Biochemist: The target is a bacterial DUF4160 domain-containing protein: MPTVLYISGWRLFFYSNEGSEPIHIHAQKADMECKFWILSEEVDIKEAFSFNLSTSGRKEIRKIIFKNFDLIVDSWNAYFNK

The starting nanobody, numbered sequentially along its chain: QVQLVESGGGLVQAGGSLRLSCAASGSISRNNLMGWYRQAPGKQRELVAAILTKGTTAYADSVKGRFTISRDNAKNTVYLQMNSLKPGDTAVYYCNLVAFERGKSYEYWGQGTQVTVSS

Predicted complex (target, then binder):
Amino acid sequence: MPTVLYISGWRLFFYSNEGSEPIHIHAQKADMECKFWILSEEVDIKEAFSFNLSTSGRKEIRKIIFKNFDLIVDSWNAYFNK
Amino acid sequence: QVQLVESGGGLVQAGGSLRLSCAASGSISRNNLMGWYRQAPGKQRELVAAILTKGTTAYADSVKGRFTISRDNAKNTVYLQMNSLKPGDTAVYYCNLVAFERGKSYEYWGQGTQVTVSS
Repeated sequence: MPTVLYISGWRLFFYSNEGSEPIHIHAQKADMECKFWILSEEVDIKEAFSFNLSTSGRKEIRKIIFKNFDLIVDSWNAYFNK
Repeated sequence: QVQLVESGGGLVQAGGSLRLSCAASGSISRNNLMGWYRQAPGKQRELVAAILTKGTTAYADSVKGRFTISRDNAKNTVYLQMNSLKPGDTAVYYCNLVAFERGKSYEYWGQGTQVTVSS
């Protein structure tokens, strides 16, 4: 489970076996877990699922993903050789 | 096997500058993510800056505008230019490399270099 970035207590990562899925990012902080689909052409995200994700946690992780959008997209493509 | 060697840390007065370097050696993938993290006593390790082989960067909000990350791909070396240093920048700075290889990744860390900013 390669980590892409650690930011503000969030660990952003990919699973190595999910390269055939649409581009996405997993994130976890404390007992919060989530997955977001990355809509690279729209520069947007959609929540795939979450566990124990608070309202403030959701706002925080969404901001982090948008702030680091290009790095996340480029890391996915580099990791999965696309 | 990848080894990371940091240099450039030390003691500096507030308002000063330092330049950190981290040289990677060994079998390094063509595509990788290099960066700097820092950890102050009692705190979590946190991102300072990161840069992909192709040049895409990310910065922590607390250092944006003051720190600049760059890399020399021919030397597999990443640099962190730290300007306008504040006491709150005091930490151990760790070099990090994430090597991408056919849907696998390997993560490597340096031993860290101390940066101390006196007031």

Structural biologist: Every structure and binding effect we discuss is computed rather than measured.

Biochemist: What does L52F+A58V do in the binder's CDR2?

Structural biologist: Predicted binding is greatly reduced. Leu52 originally rests against target helix residues Leu71, Asp74 and Ser75, and Ala58 also meets Leu71. The variant has no reliable placement. Both replacements are larger, so crowding is plausible.

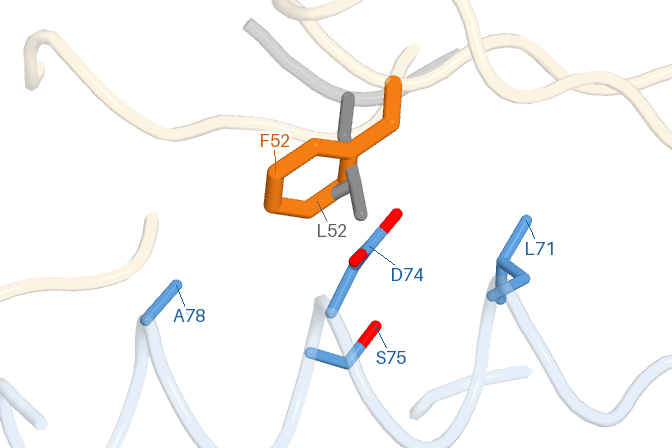
L52F beside target Leu71, Asp74, Ser75 and Ala78, with the old side chain gray, the new one orange and target residues blue. Dashes in these pictures mark polar contacts in a single prediction; some don't hold up in repeat predictions, and the text doesn't count them.

Biochemist: And T56I+F100L, in CDR2 and CDR3?

Structural biologist: This is expected to be a weaker binder. Ile56 keeps threonine's contacts with target Asp70, Leu71 and Asp74, but has no hydroxyl to hydrogen-bond with Asp74. Leu100 keeps phenylalanine's contacts with target Ala78 and Tyr79 and adds Ser75. The missing bond or ring may outweigh the gains.

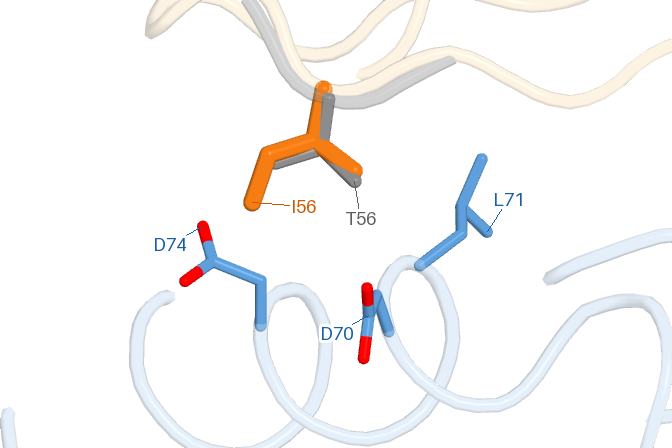
T56I with target Asp70, Leu71 and Asp74.

Biochemist: What about L52F+S105G?

Structural biologist: Predicted binding is reduced. Phe52 trades target Leu71 for Ala78, while binder Ala58 loses Leu71 and Thr56 fits less closely against Asp74. The ring may displace CDR2. In CDR3, Gly105 only grazes target Pro2 and Tyr79, which serine contacts.

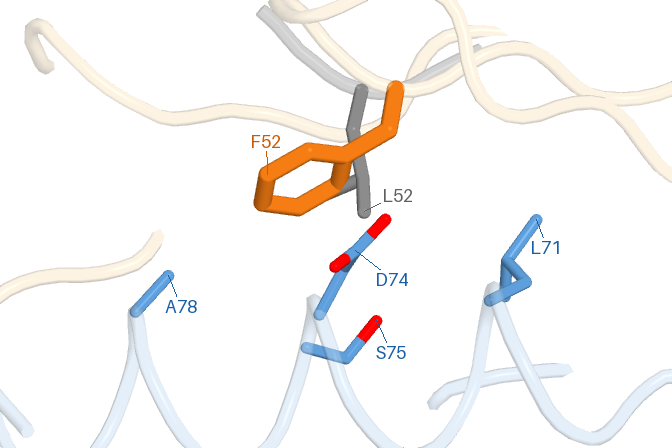
L52F with target Leu71, Asp74, Ser75 and Ala78.

Biochemist: How does F100Y+G103R fare in CDR3?

Structural biologist: Predicted binding is improved, making this the running best. Tyr100 retains target Ala78 and Tyr79 and also reaches Pro2. Arg103, like glycine, hardly meets target Ser16 and Tyr79, while binder Lys104 gains a backbone hydrogen bond to Tyr79. The contacts point toward tyrosine, though neither edit is isolated.

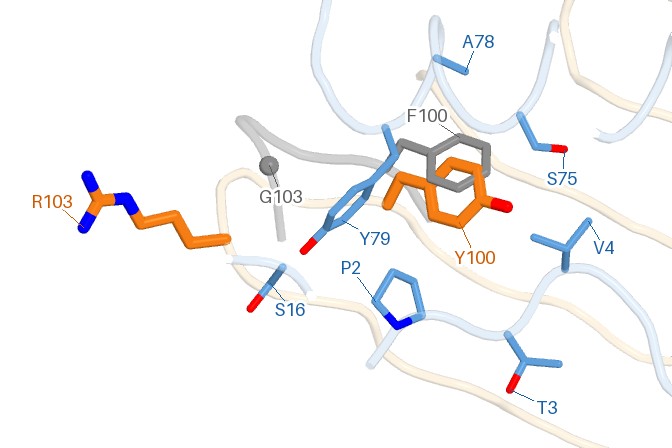
F100Y+G103R with target residues including Pro2, Ser16, Ala78 and Tyr79.

Biochemist: With both carried forward, what does T56S+S105I do?

Structural biologist: A much weaker binder is expected. In the running best, Thr56 hydrogen-bonds to target Asp74 and Ser105 lies against target Pro2. The variant has no dependable docking. Serine keeps a hydroxyl at 56, so isoleucine's bulk at 105 seems the likelier problem.

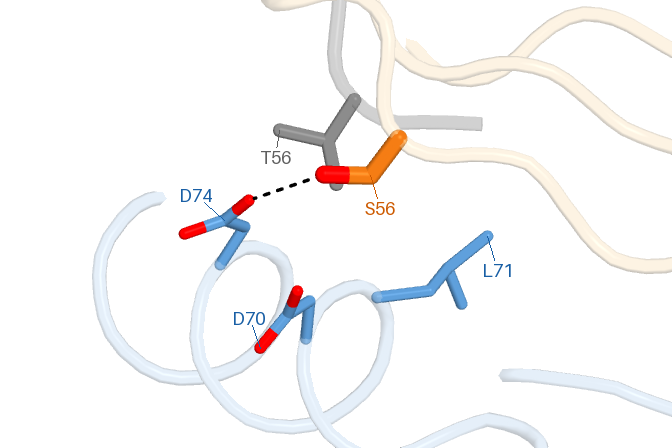
T56S with target Asp70, Leu71 and Asp74.

Biochemist: And A58V+S105I?

Structural biologist: Predicted binding falls sharply, and the placement is uncertain. Small side chains facing target Leu71 and Pro2 both become branched ones. Each edit has now appeared in another unplaceable variant, suggesting limited room at either site.

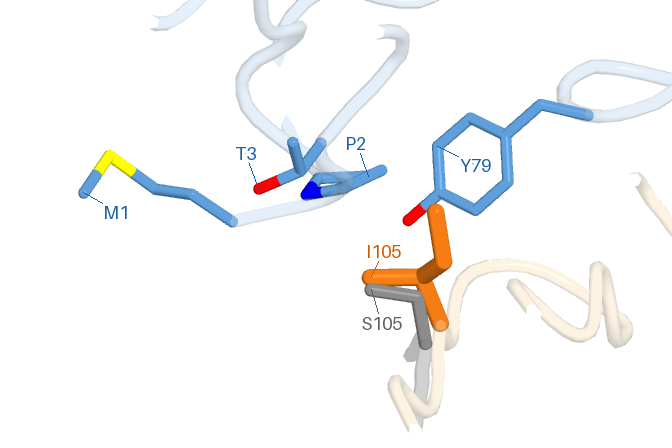
S105I with target Met1, Pro2, Thr3 and Tyr79.

Biochemist: What happens with K54E+T57V in CDR2?

Structural biologist: It is expected to bind far more weakly. Lys54 forms a salt bridge with target Asp74, whereas Thr57 only skims target Leu71. No convincing complex emerges, plausibly because glutamate turns attraction into repulsion.

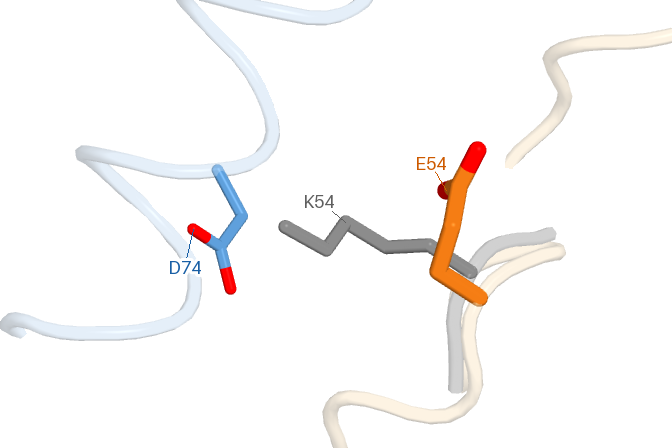
K54E with target Asp74.

Biochemist: How about E101M+S105M in CDR3?

Structural biologist: Predicted binding is greatly reduced. Met101 loses glutamate's marginal contact with target Tyr79, while Met105 keeps Pro2 and adds Tyr79. The backbone hydrogen bond to Tyr79 passes from binder Lys104 to Arg103. Binder Leu33 loses target Val4, and Glu107 loses its hydrogen bond to target Tyr6. The added bulk may shift the loop at its neighbors' expense.

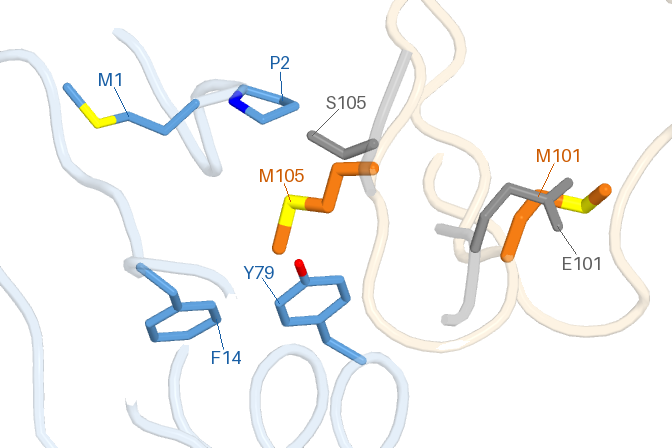
E101M+S105M with target Met1, Pro2, Phe14 and Tyr79.

Biochemist: And L33G+L52E, in CDR1 and CDR2?

Structural biologist: Expect a far weaker binder, with no trustworthy placement. Glycine removes the side chain covering target Val4. Glutamate puts negative charge where leucine meets target Leu71, beside the acidic Asp74. Either could be costly.

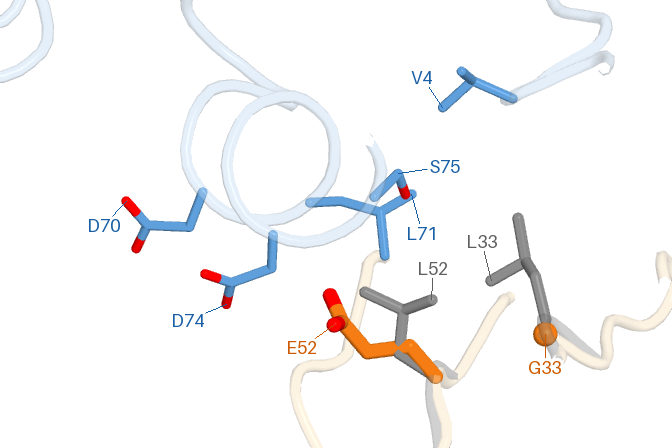
L33G+L52E laid onto the earlier design's pose, with target Val4, Asp70, Leu71, Asp74 and Ser75.

Biochemist: What does T57K+E107T do?

Structural biologist: Predicted binding drops substantially. Glu107, in CDR3, lies against target Tyr6 and hydrogen-bonds to it, while Thr57 scarcely reaches target Leu71. Neither replacement holds a consistent contact. Threonine is probably too short to stand in for glutamate, and a new backbone bond from binder Arg103 to target Tyr79 does not compensate.

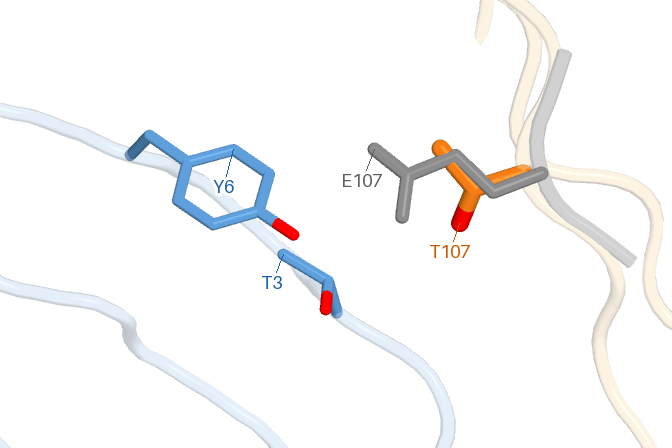
E107T with target Thr3 and Tyr6.

Biochemist: And A58L+S105V?

Structural biologist: This variant is expected to be much weaker. It cannot be placed with confidence, so the fate of the contacts with target Leu71 and Pro2 is unknown. Every enlargement at 58 or 105 so far accompanies a large predicted loss, although always alongside another edit.

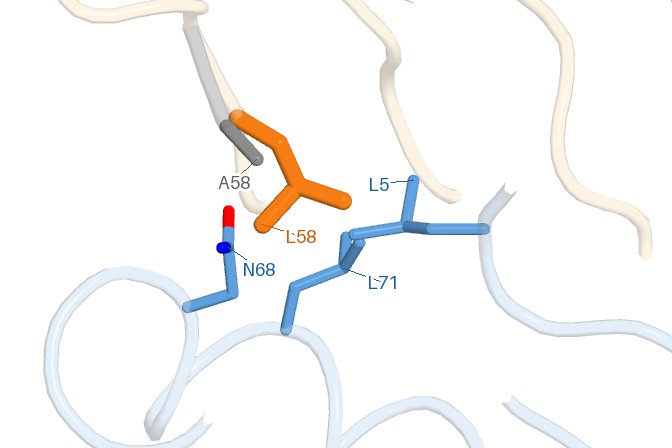
A58L laid onto the earlier design's pose, with target Leu5, Asn68 and Leu71.

Biochemist: What about R103L+K104S in CDR3?

Structural biologist: A stronger binder is expected, and it becomes the running best. Leu103 stays peripheral to target Ser16 and Tyr79. Ser104 keeps lysine's backbone hydrogen bond to Tyr79, and binder Glu107 gains a hydrogen bond to target Thr3. Shedding two long, positive side chains may help the loop settle, but the contacts explain little.

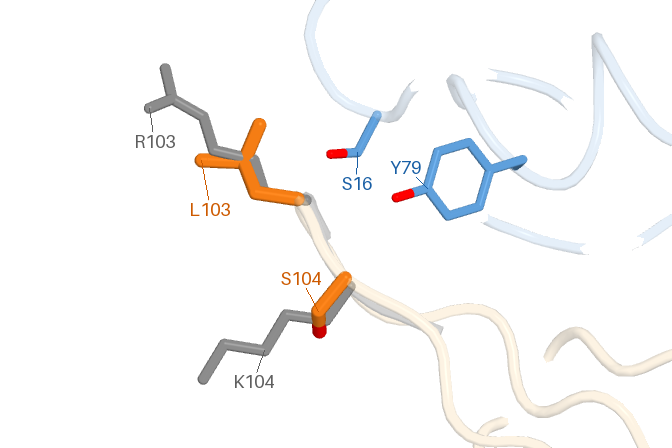
R103L+K104S with target Ser16 and Tyr79.

Biochemist: From that design, how does Y100F+S104K fare?

Structural biologist: Predicted binding is strongly reduced. In the running best, Tyr100 contacts target Pro2, Ser75, Ala78 and Tyr79 and hydrogen-bonds to the backbone of Thr3. Phenylalanine, lacking the hydroxyl, loses that bond and Pro2. Lys104 loses the bond to target Tyr79, though it makes one in earlier designs, so its effect seems to depend on context.

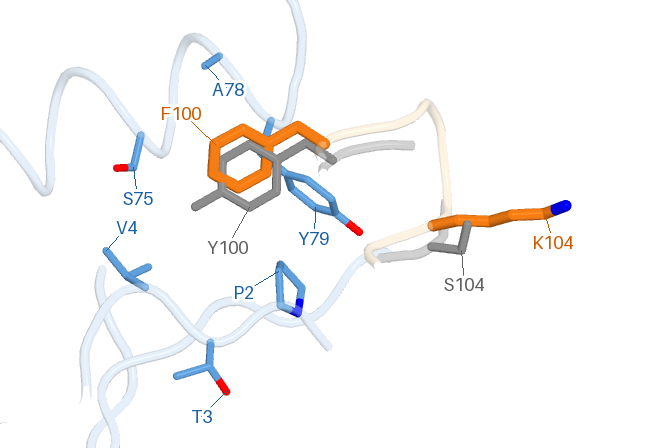
Y100F+S104K with target residues including Pro2, Thr3, Ser75, Ala78 and Tyr79.

Biochemist: And L52Q+K54H?

Structural biologist: It is expected to be a much weaker binder, and its docking is unresolved. Glutamine brings a polar group where leucine meets target Leu71. Histidine, shorter than lysine and mostly neutral, is unlikely to sustain the salt bridge with target Asp74.

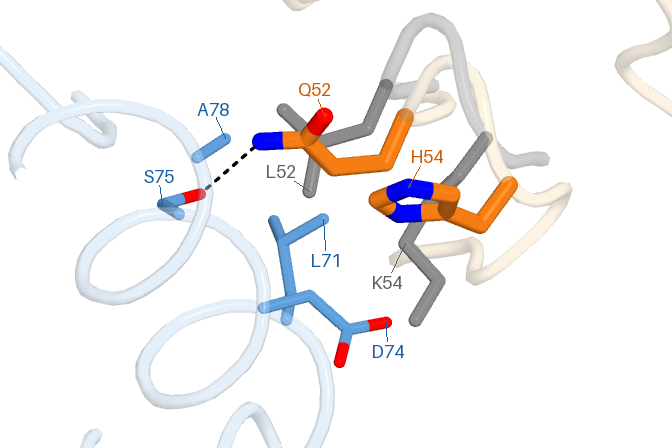
L52Q+K54H with target Leu71, Asp74, Ser75 and Ala78.

Biochemist: What does L33Y+Y100M do?

Structural biologist: Predicted binding is greatly reduced, leaving no reliable model of the complex. Tyrosine may be too large for Leu33's place against target Val4. Methionine lacks both the ring that lies against target Tyr79 and the hydroxyl suited to Thr3's backbone.

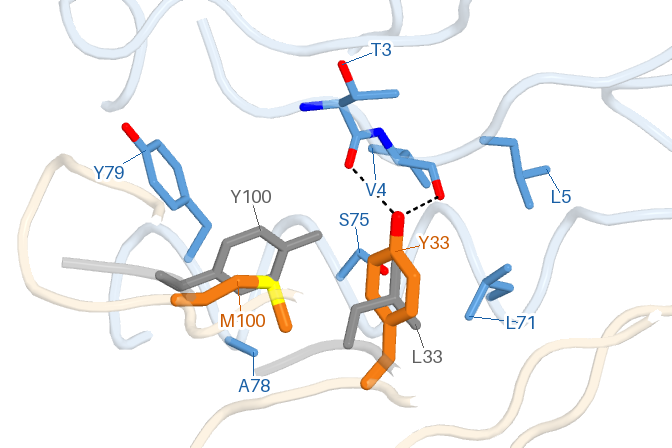
L33Y+Y100M with target residues including Thr3, Val4, Ser75 and Tyr79.

Biochemist: How about T56S+Y100F?

Structural biologist: A far weaker binder is expected. Ser56 keeps target Leu71 and the hydrogen bond to Asp74, but loses close packing with Asp70 and Asp74. Phe100 loses target Pro2, Ser75 and the Thr3 bond. Binder Ala58, Asp61 and Ser104 also lose contacts, although Ser105 gains target Tyr79. Removing just a methyl and a hydroxyl seems to loosen the wider interface.

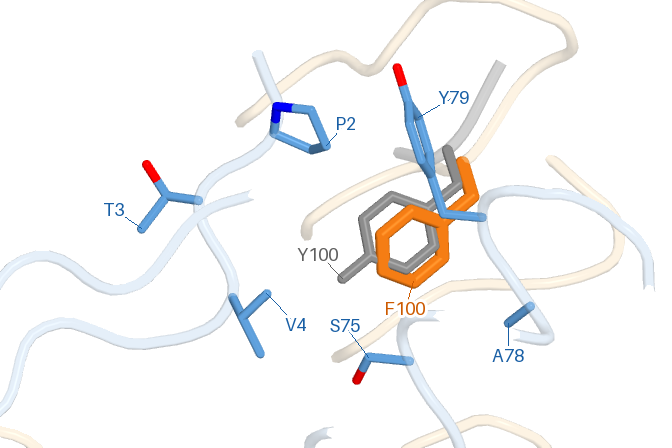
Y100F with target residues including Pro2, Thr3, Ser75, Ala78 and Tyr79.

Biochemist: And V98I+A99L in CDR3?

Structural biologist: Predicted binding is improved, giving a new running best. The longer Ile98 rests against target Thr3, which valine only brushes. Position 99 has no lasting target contact before or after. Binder Tyr100 loses target Ala78, and Glu107 loses its bond to Thr3. Better filling beside Thr3 may outweigh those losses, though Leu99 could help indirectly.

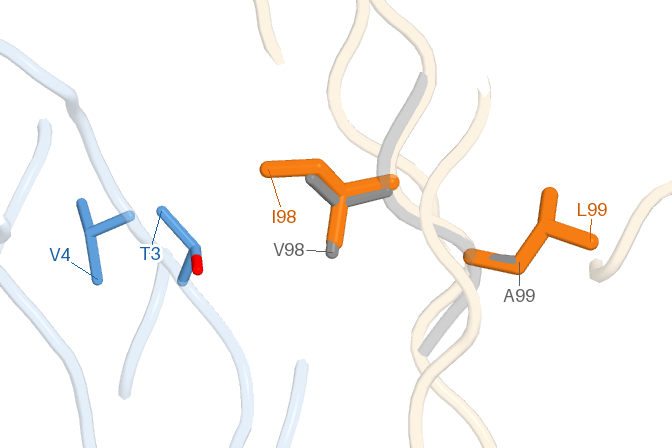
V98I+A99L with target Thr3 and Val4.

Biochemist: With those kept, what does N31Y+T56Y do?

Structural biologist: Predicted binding is sharply reduced. Asn31, in CDR1, contacts target Ala78 and hydrogen-bonds to its backbone, while Thr56 bonds to target Asp74. The variant finds no credible placement, perhaps because large rings cannot fit where these compact polar residues sit.

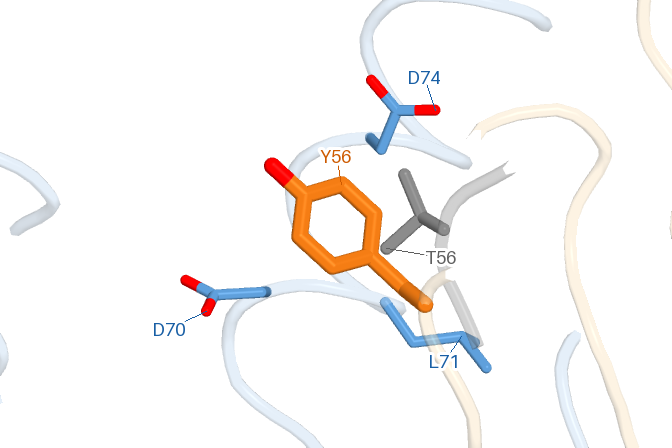
T56Y with target Asp70, Leu71 and Asp74.

Biochemist: Which design is best overall?

Structural biologist: The one carrying V98I+A99L+F100Y+G103L+K104S, all in CDR3. It is expected to be a much stronger binder than the start, and its interface is confidently predicted.

Its sequence is: QVQLVESGGGLVQAGGSLRLSCAASGSISRNNLMGWYRQAPGKQRELVAAILTKGTTAYADSVKGRFTISRDNAKNTVYLQMNSLKPGDTAVYYCNLILYERLSSYEYWGQGTQVTVSS

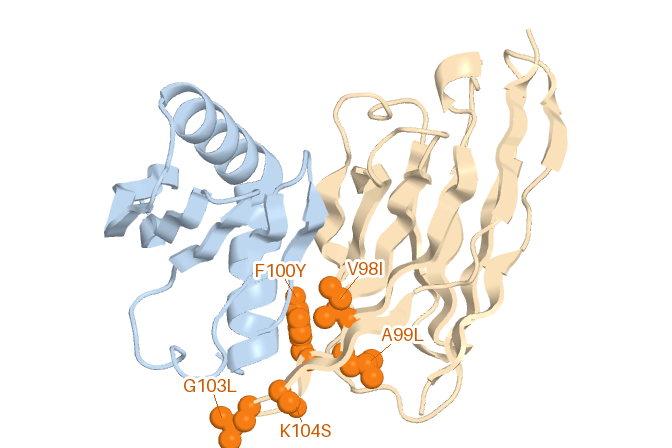
The final complex, with the target pale blue, the binder pale orange and side chains that differ from the start as orange spheres.

Biochemist: What does this target want from a binder?

Structural biologist: Edits come in pairs, so individual preferences are inferences. Along the target's helical face, the predictions favor the original CDR2: hydrophobic Leu52 and small Ala58 against Leu71, with positive Lys54 and hydroxyl-bearing Thr56 engaging Asp74. Binder Asp61 forms a salt bridge with target Lys67, and Asn31 bonds to the backbone of target Ala78.

Along the target's N-terminal strand, they favor leucines at binder positions 33 and 47 covering Val4, Leu5 and Ile7, with binder Tyr37, Glu107 and Trp109 gathered around target Tyr6. These framework contacts remain untested by edits.

In CDR3, they favor Ile98 against target Thr3, and Tyr100 spanning target Pro2, Ser75 and Tyr79 while bonding to Thr3's backbone. Ser104 supplies a backbone bond to target Tyr79, and small Ser105 fits against Pro2. Leu99 and Leu103 are retained without a clear contact role.

The predictions argue against extra bulk at binder positions 52, 58 and 105, negative charge facing target Asp74, replacing Leu33 or Thr56, shortening Glu107, and removing Tyr100's hydroxyl.